Mutational analysis of an antibody Fv designed against a bacterial nucleotidyl transferase domain

The starting design is an antibody Fv modelled against a helix and the neighbouring loops and strand of a bacterial polymerase nucleotidyl transferase domain-containing protein. All structures and changes in binding described here come from computation, not experiment. Residues are numbered sequentially along each chain.

Target sequence: MSKQLDKSTVLNYLKAHTKEFQERYSVEKIGLFGSYAKDTATPDSDIDIFVKMKPSLFDMVAIKEQIEHDLNKKVDIIREHKNIKPLFLQMIQKDVIYVW

Starting Fv: VH: EVQLVESGGGLVQPGGSLRLSCAASGFTSSNSSTNWVRQAPGKGLEWVGEIITIPPSYTTHYAESVKGRFTISRDDSKNSLYLQMNSLKTEDTAVYYCARIEVYVDRPTLNLYYDAPWGQGTTVTVSS VL: DIVMTQTPLSLSVTPGQPASISCKSSQSLLHSNGKTYLNWVLQKPGQSPQRLIYEASKRDSGVPDRFSGSGSGTDFTLKISRVEAEDVGVYYCMQIRYLLTFGQGTKLEIK

Computed backbone of the complex, before any changes:
């Protein structure tokens, strides 16, 4: 049984994999938002990831599945794009912590 | 195996609206990309827009020529996707197809996928 | 967006002779999983597009072995070893690595 996953563990994971995500999936930026970024996550919380990258179903699924496997948590991956709802984008930008 | 059926085409005057449907038999809430592709008379294939679904989220993208006029939506209860077309122009005259790719998470390969056979398309004619 | 460029745009072939169609992408279609996300589709007169080749070189079910695809990275070729009357139509290369894009099409006719 692993200990409760927290903000710093998720951020350190993302930092450690930045080069891999850049090289394998052409990720331009990656950040954490939502409950983990706010330190309000519970055991039922999903990890919320915000990425800037070319739209690729295959790459986004690969990133999601890799993080879920490595951290044993459900991941919600959101790509930055022009059609994102303005209020949702404002919420993300208020909380997001980029690790690049 | 997924089958795609497009419907809702017709004759409409410039400035009018139509809603196209793409019904997928065997559709699941798996990781998928569904695209609207059109073909004007005597012309090649042109991408119109996309919805990428990676549950619980989805994102949409549109070709610049249709942005602001066309909207892709979904109805999981009917296993269907829709293309709402507003402010139609004569240049939007085409056969409209939907094209769908599904990705399955399977063990270490991660990228088992299926791109569905194209349907028959639905014809939209915009003329006065 | 990935630009797909086909050559030739038109091809007239005597029955029984070979045909070759080239497709070039503006970026590599190779994924880090080792797959190359390039499809060839045929649109016969009055019909919708039908997939012939996927992953650059794999024939779809029911596609005759006279069709073959080759290439990697950015340069791809579809070959028909012996053209038959039923092969007439427009051939498109398309990529699904990213946002869907298509070549201009190559119209194949019988001389």
């Amino acid at each position: 049984m692993s200990k409760q996953l927290d903000k710093s563990t998720v951020l350190n994971y993302l930092k450690a994999h930045t080069k891999e995500f850049q090289e394998r999936y052409s990720v331009e930026k990656i950040g954490l938002f939502g409950s983990y970024a706010k330190d309000t996550a519970t055991p039922d919380s999903d990890i919320d990831i915000f990425v800037k990258m070319k739209p690729s179903l295959f790459d986004m699924v690969a990133i999601k599945e890799q993080i879920e496997h490595d951290l044993n948590k459900k991941v919600d991956i959101i790509r930055e794009h022009k059609n994102i709802k303005p209020l949702f984008l404002q919420m993300i930008q208020k909380d997001v912590i980029y690790v690049w | 195996e997924v089958q795609l059926v497009e419907s809702g085409g017709g004759l409409v005057q410039p400035g009018g609206s139509l809603r196209l449907s793409c019904a997928a038999s065997g559709f699941t809430s798996s990781n998928s990309s569904t695209n609207w592709v059109r073909q004007a008379p005597g012309k090649g294939l042109e991408w119109v827009g996309e919805i990428i679904t990676i549950p619980p989220s989805y994102t949409t993208h549109y070709a610049e020529s249709v942005k602001g006029r066309f909207t892709i939506s979904r109805d999981d209860s009917k296993n269907s996707l829709y293309l709402q077309m507003n402010s139609l122009k004569t240049e939007d005259t085409a056969v409209y197809y939907c094209a769908r790719i599904e990705v399955y998470v399977d063990r270490p390969t991660l990228n088992l996928y299926y791109d569905a056979p194209w349907g028959q398309g639905t014809t939209v004619t915009v003329s006065s | 967006d990935i630009v797909m460029t086909q050559t030739p745009l038109s091809l007239s072939v005597t029955p029984g002779q070979p045909a070759s169609i080239s497709c070039k992408s503006s970026q590599s279609l190779l994924h880090s999983n080792g797959k190359t996300y390039l499809n060839w589709v045929l649109q016969k007169p009055g019909q919708s597009p039908q997939r012939l080749i996927y992953e650059a070189s794999k024939r779809d079910s029911g596609v005759p072995d006279r069709f073959s695809g080759s290439g990697s990275g950015t340069d791809f070729t579809l070959k028909i070893s012996r053209v038959e009357a039923e092969d007439v139509g427009v051939y498109y290369c398309m990529q699904i690595r990213y946002l869907l894009t298509f070549g201009q099409g190559t119209k194949l006719e019988i001389k």

Heavy-chain CDR-H3 covers the hydrophobic target residues L57, F58 and V61, while CDR-H2 reaches from this helix to the strand at target D76. The light chain closes around target F58 and makes polar contacts with target K54, S56 and D59. Each mutant is compared with its parent, the best design up to that point.

The heavy-chain T59→L/Y113→V mutant is predicted to bind about as well as the starting design, which remains the parent. Leucine trades the threonine's contact with target H81 for packing against M60 and R79, and valine still reaches target F58, suggesting that this contact does not require a ring.

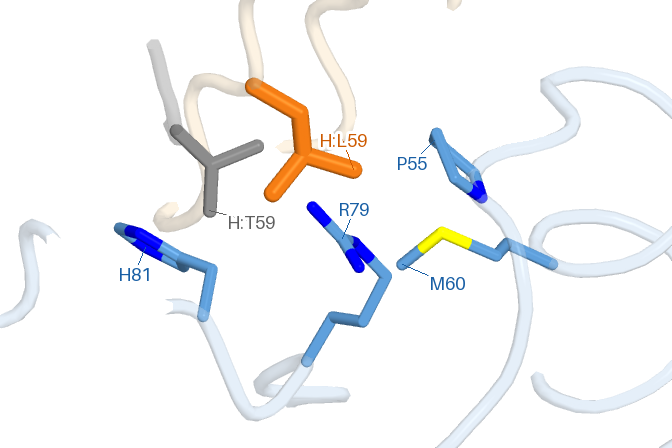
Heavy-chain T59→L is shown with the old side chain in gray, the new one in orange, and target P55, M60, R79 and H81 in blue. In every panel, a dashed line is a polar contact in that particular model; a bond that most other predictions lack is treated as absent in the text.

Heavy-chain I54→V is predicted to improve binding and is carried forward. In CDR-H2, the isoleucine touches target L57, M60, V61, K64 and I77, whereas valine keeps only M60. However, heavy-chain I52 now packs against target L57, and the backbone of heavy-chain P55 hydrogen-bonds to target K64. The smaller side chain may let the surrounding loop settle more closely.

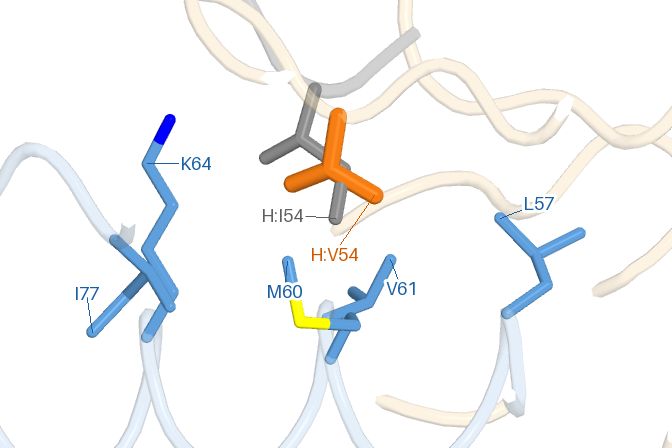
Heavy-chain I54→V is shown among target L57, M60, V61, K64 and I77.

With heavy-chain N31→F/light-chain I96→F, predicted affinity is essentially unchanged, and the parent is kept. The CDR-H1 phenylalanine adds target K64 to the existing V61 contact, while its CDR-L3 counterpart meets target F58 as isoleucine does. Loss of the backbone hydrogen bond to target K64 may offset the extra packing.

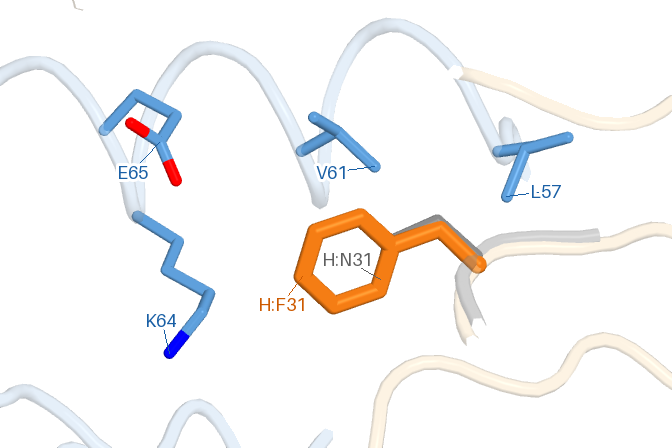
Heavy-chain N31→F appears with target L57, V61, K64 and E65.

Heavy-chain P56→A/Y113→A is computed to be unfavorable and is discarded. The alanines still contact target D76 and F58, respectively, but heavy-chain backbone hydrogen bonds to target K64 and N83 disappear. Removing the rigid proline may loosen CDR-H2, although the loss of tyrosine bulk could also contribute.

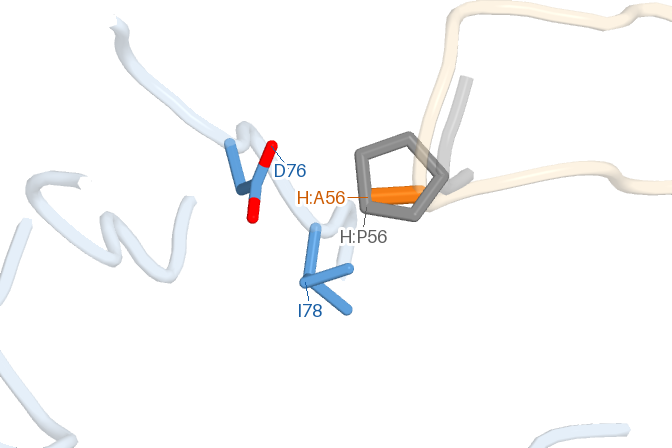
Heavy-chain P56→A is drawn beside target D76 and I78.

Heavy-chain R107→N/light-chain L99→F has little effect on predicted binding and is not retained. The parent's CDR-H3 arginine forms a salt bridge with target E65 and lies against H69, and asparagine does neither. Phenylalanine only grazes target P55, against which leucine packs. The salt bridge thus appears dispensable in this setting.

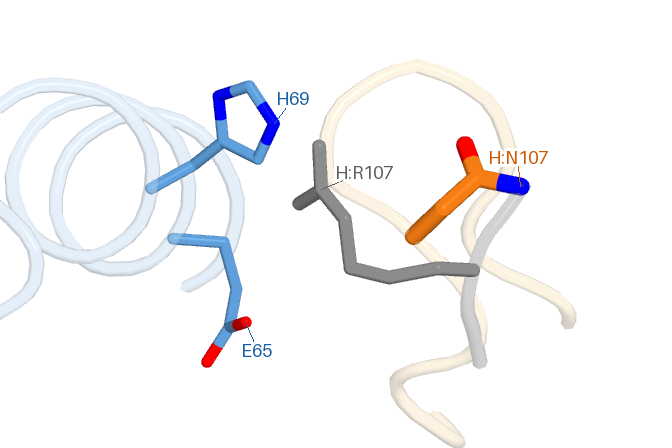
Heavy-chain R107→N is shown with target E65 and H69.

The heavy-chain P56→A/light-chain S32→R mutant is predicted to bind worse and is set aside. In CDR-L1, serine hydrogen-bonds to target R24; arginine bonds to target Y25 instead and brings a positive charge close to R24. Alanine preserves the target D76 contact, but the backbone bond to K64 is again lost. Either repulsion or a looser CDR-H2 could be responsible.

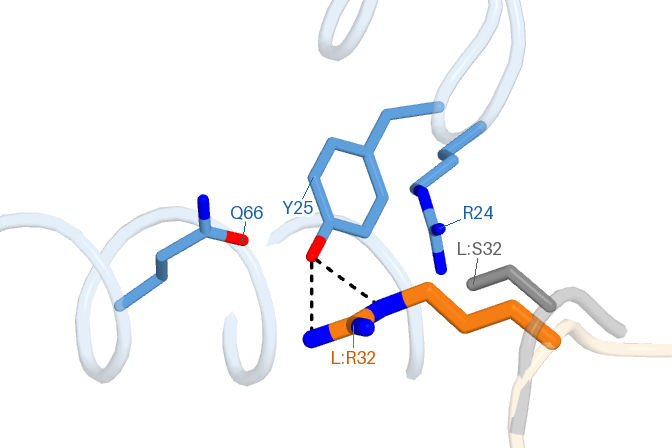
Light-chain S32→R appears near target R24, Y25 and Q66.

For heavy-chain P56→L/light-chain Q27→L, predicted affinity is lower, so the parent stands. Heavy-chain L56 makes only glancing contact with target D76 and I78, and light-chain L27 cannot replace glutamine's hydrogen bond to target K54. As with the alanine mutants, replacing the proline coincides with loss of the backbone bond to target K64, which suggests a role in shaping the loop.

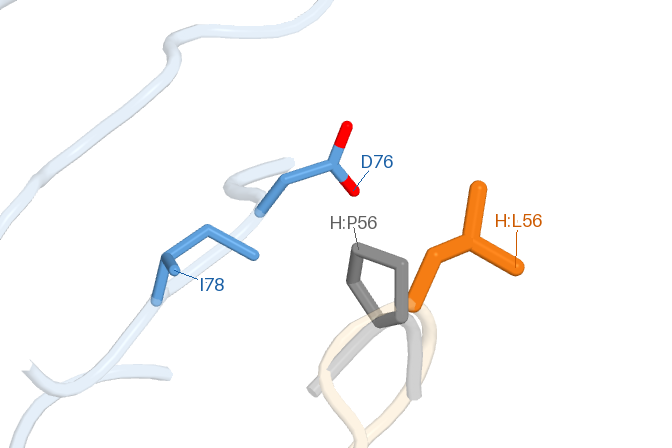
Heavy-chain P56→L is drawn with target D76 and I78.

Heavy-chain R107→L/light-chain S32→T is computed to be roughly neutral and is not adopted. Leucine gives up the salt bridge to target E65, while threonine stays against target R24 and hydrogen-bonds to its backbone. Heavy-chain packing is gained at target F58 and A62 but lost at P55 and L57, perhaps an even exchange.

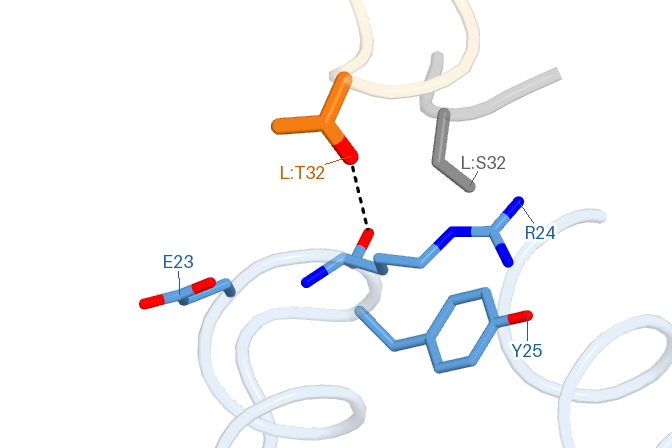
Light-chain S32→T is shown beside target E23, R24 and Y25.

Heavy-chain V54→L is predicted to destabilize the complex, and valine is kept. Leucine reaches beyond target M60 to V61, K64 and I77, much like the original isoleucine, yet heavy-chain I52 loses its contact with target L57. Extra bulk here seems to hold neighbouring residues away from the target.

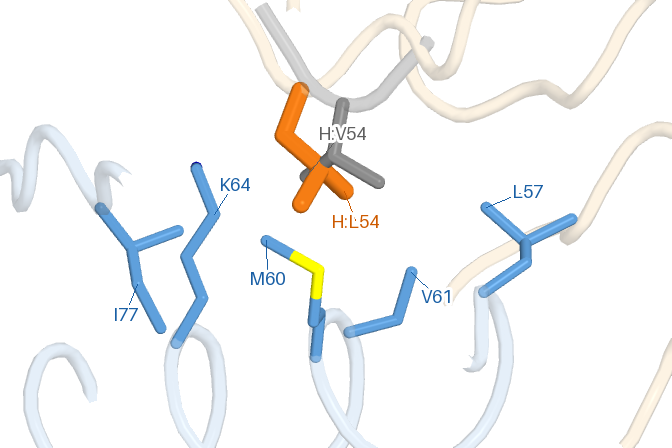
Heavy-chain V54→L appears among target L57, M60, V61, K64 and I77.

With heavy-chain A116→S/light-chain S32→A, predicted affinity is higher, and this mutant becomes the parent. Light-chain A32 rests against target R24 without the serine's hydrogen bond, and heavy-chain position 116 has no persistent target contact before or after. CDR-H3 packing shifts: heavy-chain I101, L110 and L112 gain target F58, H69 and V61, respectively, while heavy-chain Y113 leaves F58. This rearrangement may underlie the gain, but neither mutation can be credited alone.

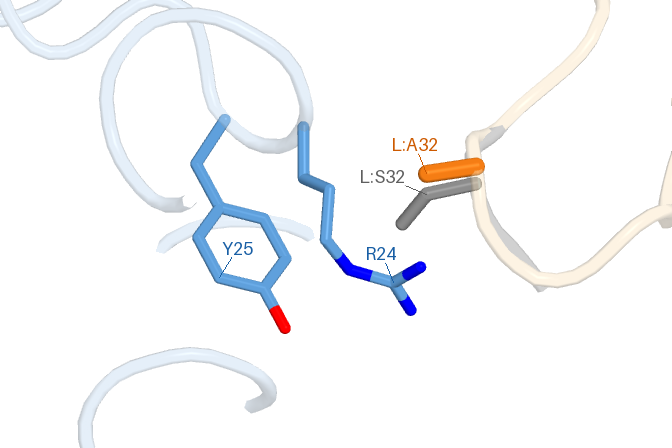
Light-chain S32→A is drawn next to target R24 and Y25.

Heavy-chain L112→M/light-chain Y98→S leaves predicted affinity about the same, and the parent is unchanged. Methionine keeps leucine's contacts with target V61 and A62 and adds F58. In CDR-L3, serine exchanges tyrosine's packing against target K54 and S56 for a hydrogen bond to the P55 backbone. The effects may be small or may cancel.

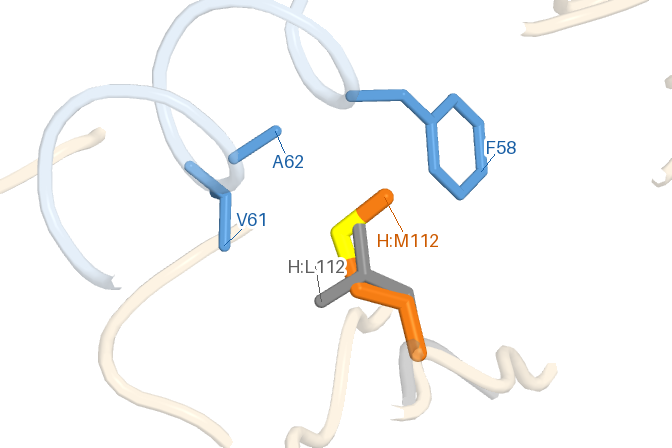
Heavy-chain L112→M is shown with target F58, V61 and A62.

The heavy-chain I52→W/V54→I mutant is predicted to bind much like the parent and is not kept. Tryptophan adds target S56 and M60 to the contacts with P55 and L57, and isoleucine regains target L57 and V61, but heavy-chain H61 loses its hydrogen bond to target R79. Since valine was earlier favored at position 54, tryptophan may be compensating for the reversion.

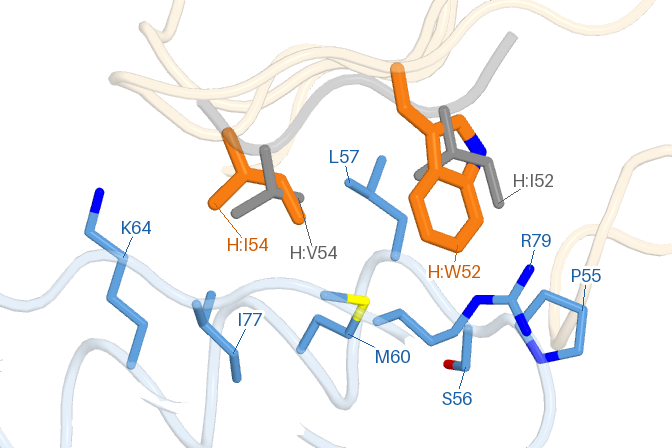
Heavy-chain I52→W/V54→I appears with target residues including P55, S56, L57 and M60.

Light-chain Y98→D makes no appreciable difference to predicted binding, so tyrosine stays. Aspartate abandons the packing against target K54 and S56 and sits near the similarly charged D59, while light-chain H31 gains contact with target F58. These contacts do not readily explain the tolerance.

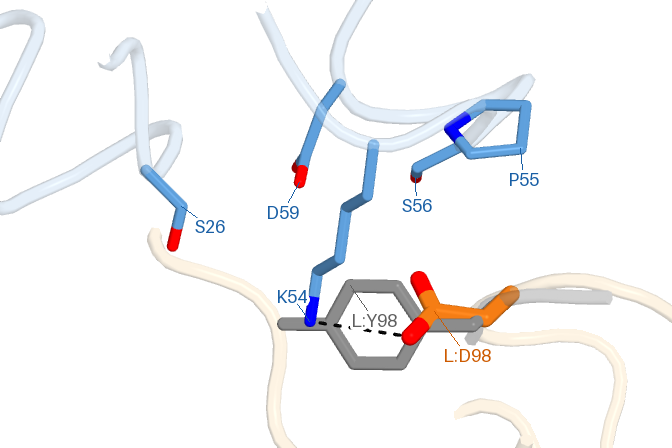
Light-chain Y98→D is drawn near target K54, P55, S56 and D59.

Heavy-chain N31→M/light-chain H31→Y is computed to be about neutral and is not carried forward. Methionine extends from target V61 to K64. Tyrosine preserves histidine's hydrogen bond to target D59, packs against Y25 and F58, and bonds to the F58 backbone. Possibly balancing these gains, heavy-chain P55 loses its bond to target K64 and heavy-chain L112 leaves target V61.

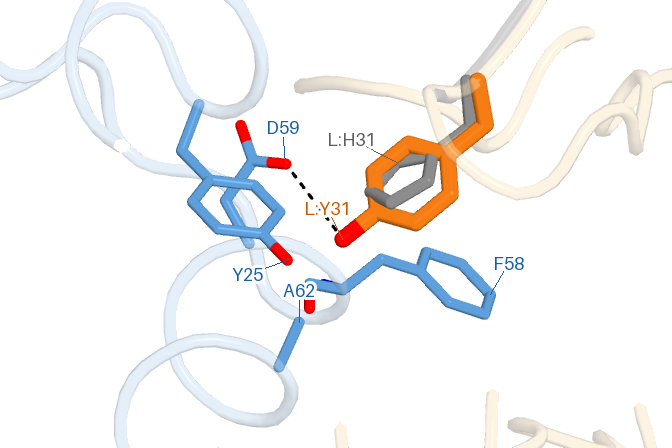
Light-chain H31→Y is shown among target Y25, F58, D59 and A62.

Heavy-chain V105→D/light-chain Y98→R is predicted to impair binding severely and is rejected. Arginine trades the packing against target K54 and S56 for a salt bridge with D59. Aspartate, replacing a valine that rests on target E65, puts a negative charge beside both E65 and E68. Heavy-chain R107 switches its salt bridge from target E65 to E68, and heavy-chain L110 leaves target H69. Repulsion at this acidic patch is the likelier cause, although the aspartate is not tested alone.

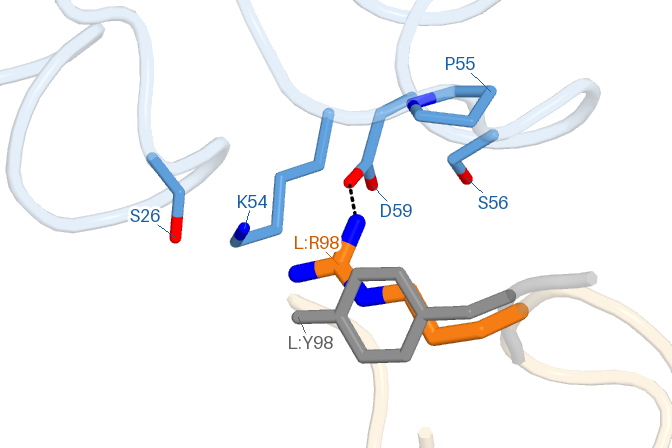
Light-chain Y98→R appears beside target K54, P55, S56 and D59.

Heavy-chain N31→Y/L112→M is predicted to stabilize the complex and is retained. Where asparagine touches only target V61, tyrosine lies along V61, K64 and E65 and hydrogen-bonds to E65. Methionine again adds target F58, and the backbone bond to target K64 is lost. Phenylalanine and methionine at position 31 made no bond to target E65, so the hydroxyl may matter, but each was paired with a different mutation and the credit cannot be divided.

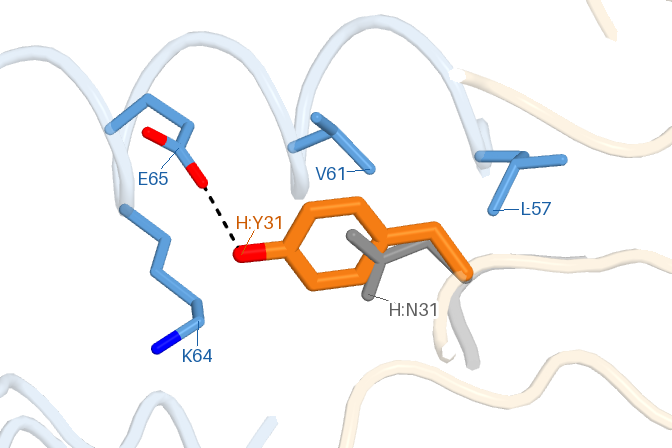
Heavy-chain N31→Y is drawn with target L57, V61, K64 and E65.

This last mutant is the best design overall and is predicted to bind far better than the starting Fv. It carries heavy-chain N31→Y/I54→V/L112→M/A116→S and light-chain S32→A.

Final Fv: VH: EVQLVESGGGLVQPGGSLRLSCAASGFTSSYSSTNWVRQAPGKGLEWVGEIITVPPSYTTHYAESVKGRFTISRDDSKNSLYLQMNSLKTEDTAVYYCARIEVYVDRPTLNMYYDSPWGQGTTVTVSS VL: DIVMTQTPLSLSVTPGQPASISCKSSQSLLHANGKTYLNWVLQKPGQSPQRLIYEASKRDSGVPDRFSGSGSGTDFTLKISRVEAEDVGVYYCMQIRYLLTFGQGTKLEIK

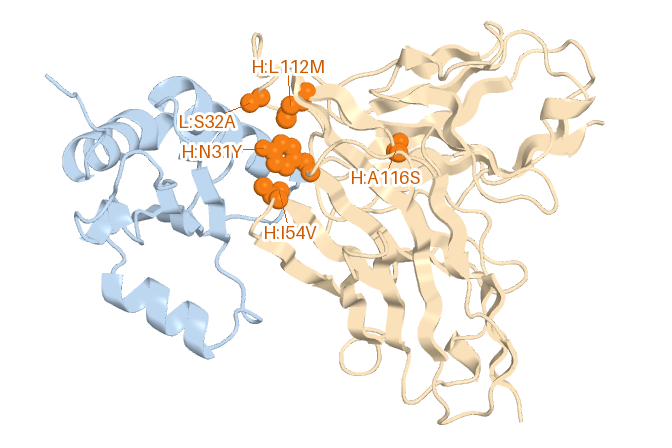
The final complex is shown with the target in pale blue, the Fv in pale orange, and the side chains that differ from the start as orange spheres.

The predictions favor a binder that covers target L57, F58 and V61 with nonpolar or aromatic side chains, here heavy-chain I52, I101, V103, M112 and Y114 and light-chain Y37 and I96. Polar partners border this core: light-chain H31 and R97 for target D59, light-chain Q27 for target K54, and heavy-chain Y31 and the more replaceable R107 for target E65. The clearest preference is for a compact valine at heavy-chain position 54. Paired mutations also support proline at heavy-chain 56, tyrosine at heavy-chain 31, and a small, uncharged residue at light-chain 32, whereas light-chain 98 is comparatively tolerant. The predictions argue against leucine at heavy-chain 54 and, less directly, against negative charge beside target E65 and E68 or positive charge beside target R24. Larger side chains appear useful only when their new contacts outweigh those that their neighbours lose.